# Tuning a minibinder against a response regulatory domain

The target is a response regulatory domain-containing protein.

Target sequence: MTNEQKRVFIVEDDEHLAKVYAVKFSQEGIATSFAGTGEGAVSRIAAEKPDLIILDLMIPRKDGFTVLEEIKKDPSLATIPVLILSNLGQSSDKKRALDLGASDYMVKIEHSVQEVFDKAKSYLGK

Starting binder sequence: HSEAERRREREDIQFLALTAMVFDTVEEHEGDPGFTRQDVFDRVLGLGRAKFPDADVNVIKRQIDRILYHILGPPQ

All structures and binding changes here are computed predictions, not laboratory measurements.

## 1. Histidine in place of Arg66

True or false: histidine in place of Arg66, on binder helix 3, weakens binding?

True, predicted binding is far weaker. The starting design remains the reference, the best design so far. Arg66 lies against target His16 and hydrogen-bonds to it, whereas the variant cannot be placed reliably. Histidine may be too short to do the same job.

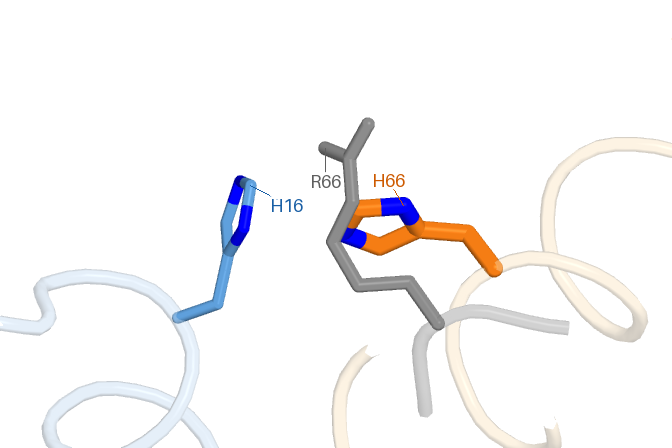
Histidine (orange) in place of Arg66 (gray), with target His16 (blue). Dashes in these pictures mark polar contacts in a single prediction; the description keeps to bonds found in a majority of the models.

## 2. Glutamine in place of Arg8

Is a variant with glutamine in place of Arg8, on helix 1, likely to gain or lose affinity?

Likely neither: predicted affinity holds, and the reference stays. Arg8 has no consistent contact with the target, and glutamine only grazes target Glu15, so little seems to be at stake.

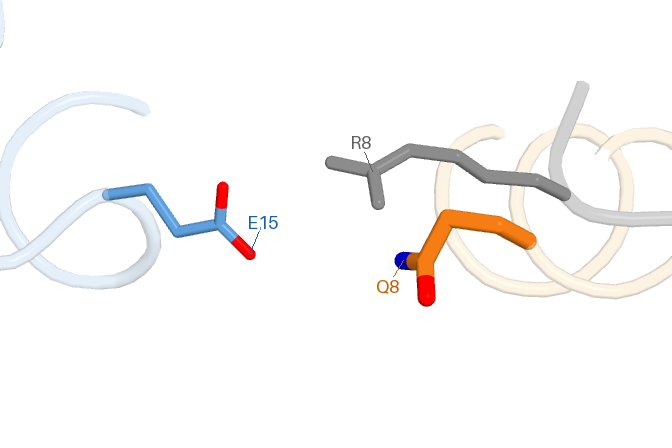
Glutamine in place of Arg8, with target Glu15.

## 3. Glutamine in place of Ile71

Does glutamine in place of Ile71, on helix 3, improve binding, or is it a liability?

It is predicted to be a serious liability. Ile71 rests against target Val20, while the variant finds no dependable binding position. A polar amide is probably a poor partner for the hydrophobic valine.

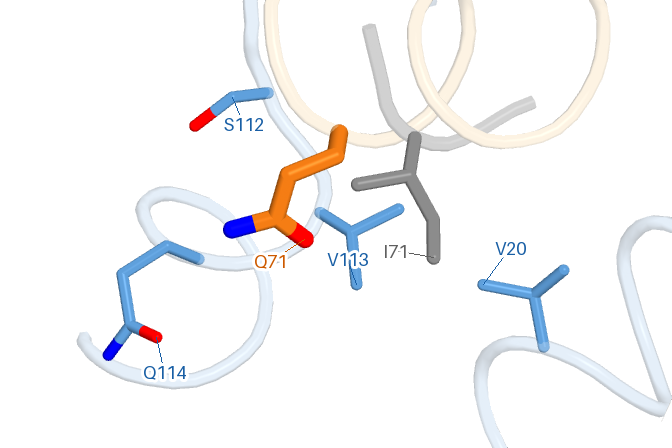
Glutamine in place of Ile71, with target Val20, Ser112, Val113 and Gln114.

## 4. Threonine in place of Phe15, alanine in place of Arg66

True or false: these two mutations together weaken binding?

True, modelled binding falls sharply, and no trustworthy complex emerges. Phe15, on helix 1, covers target His16, Lys19 and Val20, and Arg66 also holds His16. Shrinking both side chains probably uncovers this patch, though their shares of the loss cannot be separated.

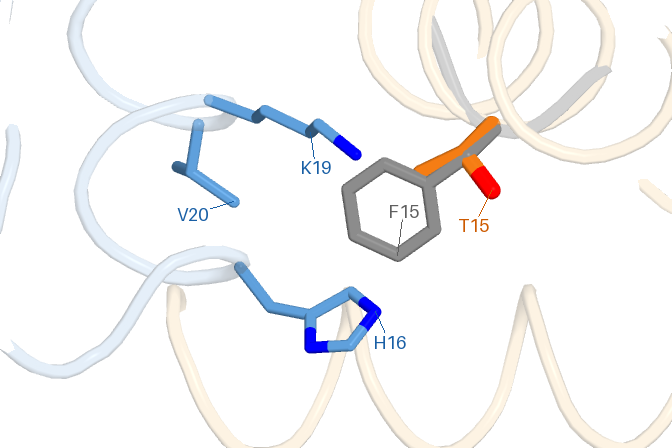
Threonine in place of Phe15, overlaid on the reference pose, with target His16, Lys19 and Val20.

## 5. Lysine in place of Arg8, asparagine in place of Phe15

Is this helix 1 variant likely to gain or lose affinity?

It is expected to lose a great deal, and its position on the target becomes uncertain. Lysine preserves the charge at a site with no regular contact. Suspicion therefore falls on the small, polar asparagine, a poor stand-in for a ring spanning target His16, Lys19 and Val20, although neither mutation is tested alone.

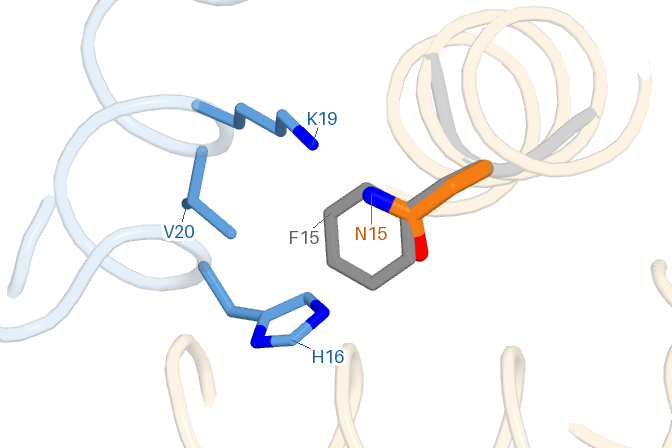
Asparagine in place of Phe15, overlaid on the reference pose, with target His16, Lys19 and Val20.

## 6. Lysine in place of Glu28, glutamate in place of Arg43

Do these charge reversals, on helices 1 and 2 respectively, improve binding, or are they a liability?

They improve predicted binding, and both enter the reference. Neither position touches the target consistently before or after, so contacts do not explain the gain, and neither mutation can take sole credit.

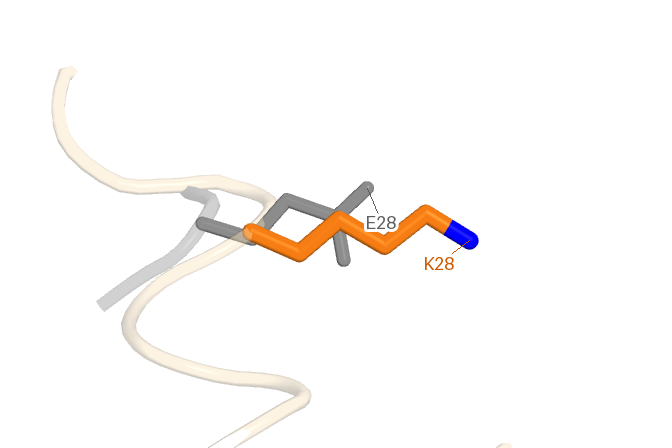
Lysine in place of Glu28, with no target residue close enough to draw.

## 7. Glutamine in place of Asp12, leucine in place of Thr19

True or false: this pair of helix 1 mutations weakens binding?

True, computed binding is much weaker, with no reliable bound arrangement. In the reference, Asp12 forms a salt bridge with target Lys19, and binder Thr19 fits against target Val20 and Val23. Glutamine removes the negative charge, and leucine may crowd the valines. Either could be responsible.

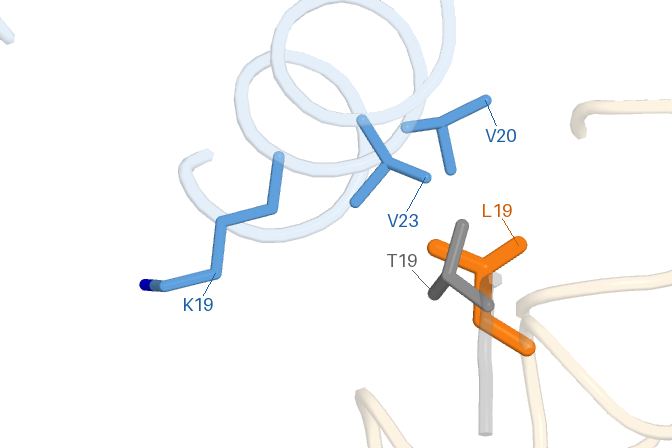
Leucine in place of binder Thr19, with target Lys19, Val20 and Val23.

## 8. Leucine in place of Phe15, histidine in place of Arg66

Is a variant carrying both likely to gain or lose affinity?

It is predicted to lose heavily, and how it would bind is unclear. Both original side chains meet target His16. Histidine at position 66 was already very costly alone in the starting design, so this variant says little about whether leucine can replace Phe15.

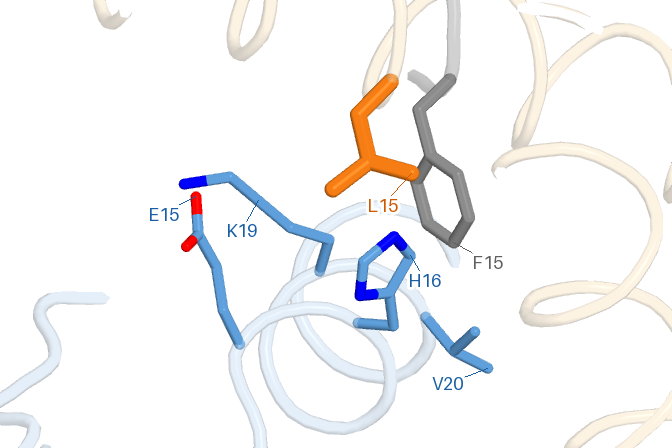
Leucine in place of binder Phe15, with target Glu15, His16, Lys19 and Val20.

## 9. Leucine in place of Ala20

Does leucine in place of Ala20, on binder helix 1, improve binding, or is it a liability?

It is a predicted liability, so alanine stays. Ala20 only brushes target Val23 and Gln27, whereas leucine presses against both. More contact need not mean a better fit: the added bulk may disturb the seating of neighbouring side chains.

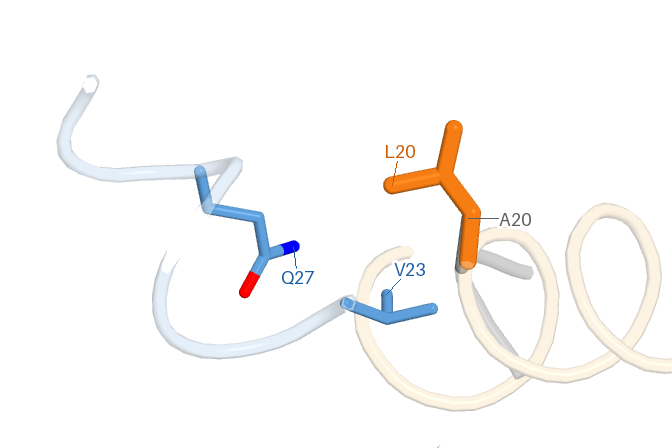
Leucine in place of Ala20, with target Val23 and Gln27.

## 10. Leucine in place of Val26, threonine in place of Val40

True or false: these mutations, on helices 1 and 2 respectively, weaken binding?

False, predicted binding becomes stronger, and this variant is the new reference. Neither the old nor the new side chains keep in touch with the target, leaving the gain unexplained by contacts. A subtle adjustment within the binder's helical bundle is one possibility.

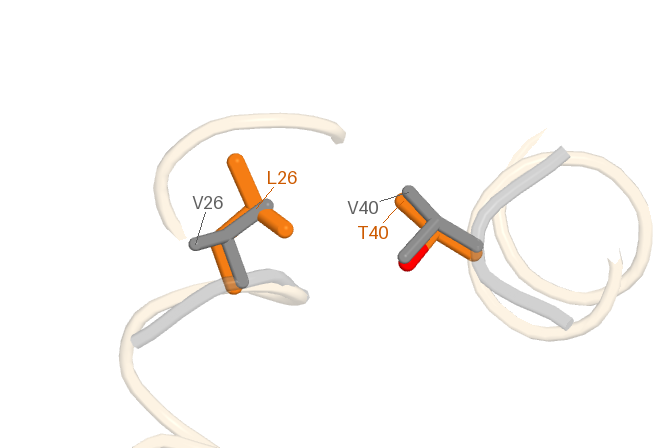
Leucine in place of Val26 and threonine in place of Val40, with no target residue close enough to draw.

## 11. Tyrosine in place of Phe15

Is a variant with tyrosine in place of Phe15 likely to gain or lose affinity?

It is expected to lose substantially, and it has no convincing placement. Tyrosine adds only a hydroxyl to the ring that sits against target His16, Lys19 and Val20. This suggests a snug site that lacks either room or a hydrogen-bond partner for that group.

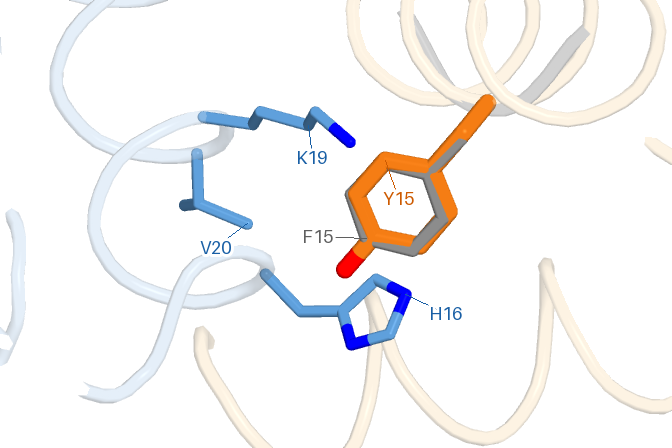
Tyrosine in place of Phe15, overlaid on the reference pose, with target His16, Lys19 and Val20.

## 12. Leucine in place of Phe23

Does leucine in place of Phe23, on binder helix 1, improve binding, or is it a liability?

It is a major liability for modelled binding. Phe23 reaches target Val20, Val23, Lys24 and Val113, but leucine retains only Val23 and Lys24. Being hydrophobic is apparently not enough without the ring's reach and breadth.

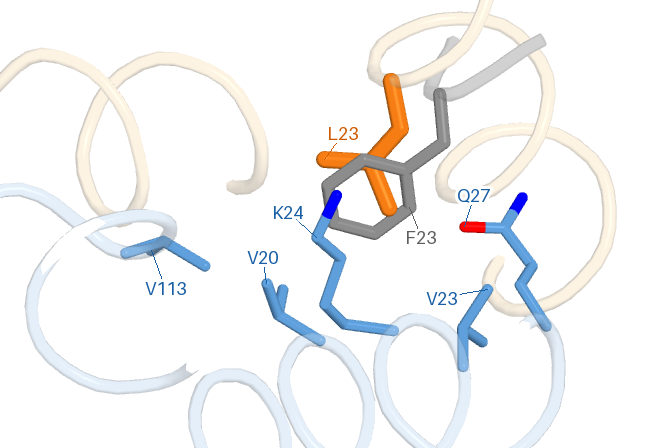
Leucine in place of binder Phe23, with target Val20, Val23, Lys24, Gln27 and Val113.

## 13. Histidine in place of Phe23, aspartate in place of Arg66

True or false: this combination weakens binding?

True, predicted binding drops steeply, and the bound geometry is in doubt. Histidine brings a polar ring to the target valines around Phe23. Aspartate replaces the long side chain resting on target His16 with a short, negative one. Both are plausible causes.

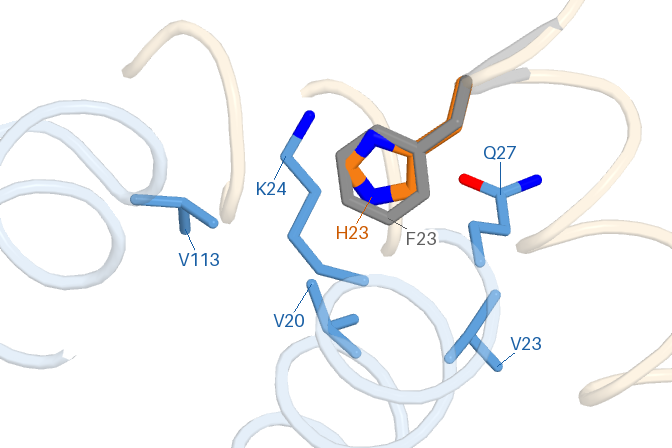
Histidine in place of Phe23, overlaid on the reference pose, with target Val20, Val23, Lys24, Gln27 and Val113.

## 14. Glycine in place of Asp12, leucine in place of Phe23

Is this variant likely to gain or lose affinity?

A large loss is predicted, as with leucine at position 23 alone. This time the binder also lacks a credible position on the target. Glycine cannot form the salt bridge to target Lys19 and tends to loosen helices, so it may add to the damage.

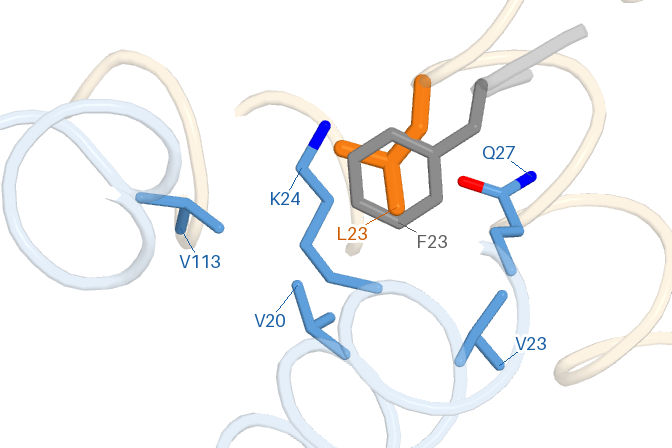
Leucine in place of Phe23, with target Val20, Val23, Lys24, Gln27 and Val113.

## 15. Leucine in place of His70

Does leucine in place of His70, on helix 3, improve binding, or is it a liability?

It improves computed binding and joins the reference. Both side chains meet target His16, Leu17 and Val20. With the partners unchanged, the likely explanation is chemistry: nonpolar leucine suits Leu17 and Val20 better than a polar imidazole ring does.

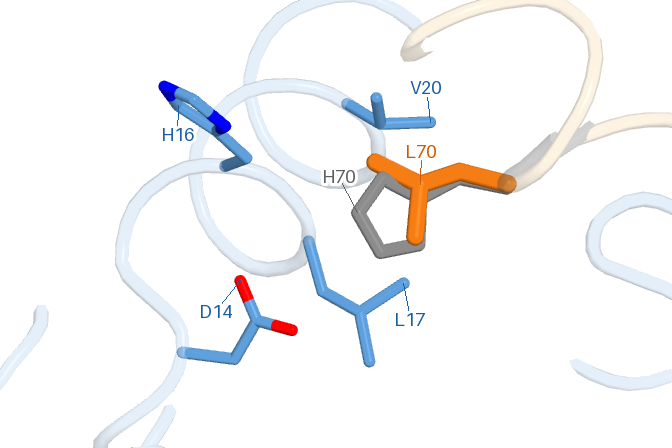
Leucine in place of His70, with target Asp14, His16, Leu17 and Val20.

## 16. Tyrosine in place of Leu16, serine in place of Leu70

True or false: these mutations, on binder helices 1 and 3 respectively, weaken binding?

True, predicted binding is far weaker, and the reference stands. Tyrosine keeps Leu16's contacts with target Lys19 and Val23, but serine loses target His16 and Leu17, retaining only Val20. Elsewhere, binder Asp12 stops nestling against Lys19, and binder Asp24 loses its hydrogen bond to target Gln27. The small, polar serine is a natural suspect, though tyrosine's bulk could also shift helix 1.

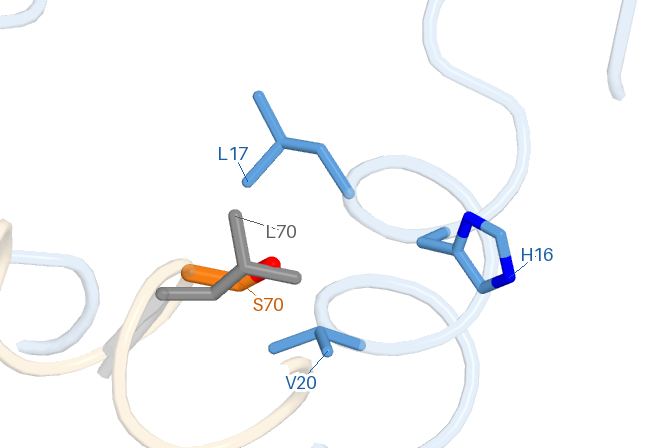
Serine in place of Leu70, with target His16, Leu17 and Val20.

## What this target wants from a binder

The best design is variant 15, predicted to bind far better than the start. It carries Lys28 and Glu43, Leu26 and Thr40, and Leu70.

Final binder sequence: HSEAERRREREDIQFLALTAMVFDTLEKHEGDPGFTRQDTFDEVLGLGRAKFPDADVNVIKRQIDRILYLILGPPQ

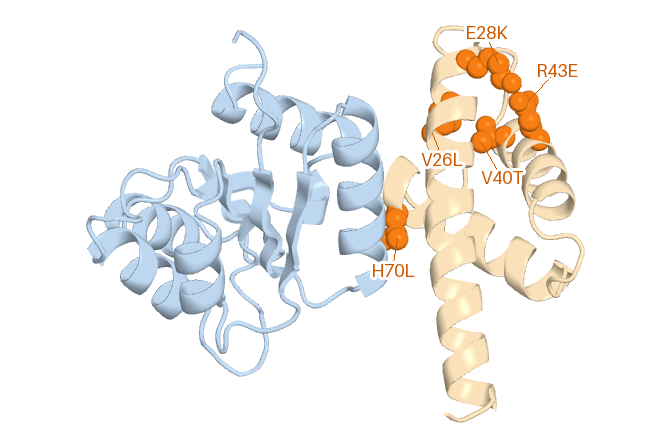
The final complex, with the target pale blue, the binder pale orange and side chains that differ from the start as orange spheres.

The predictions favor close hydrophobic cover around target Val20, supplied by binder helices 1 and 3. Single mutations support phenylalanine at binder positions 15 and 23, leucine at 70 and isoleucine at 71. They also support arginine at 66, which in the final design lies against target His16 and forms a salt bridge with target Asp14.

Around these, binder Asp12 pairs with target Lys19, binder Asp24 hydrogen-bonds to target Gln27, and binder Leu16 and Thr19 both meet target Val23. These seem worth keeping, although none is tested alone. Position 20 of the binder fares better with a small alanine than with leucine.

The predictions disfavor polar side chains at 70 and 71, shorter replacements for Arg66, and even conservative changes to the rings, such as tyrosine at 15 or leucine at 23. They favor preserving that core while exploring positions outside the interface, where paired mutations help for reasons the contacts do not reveal.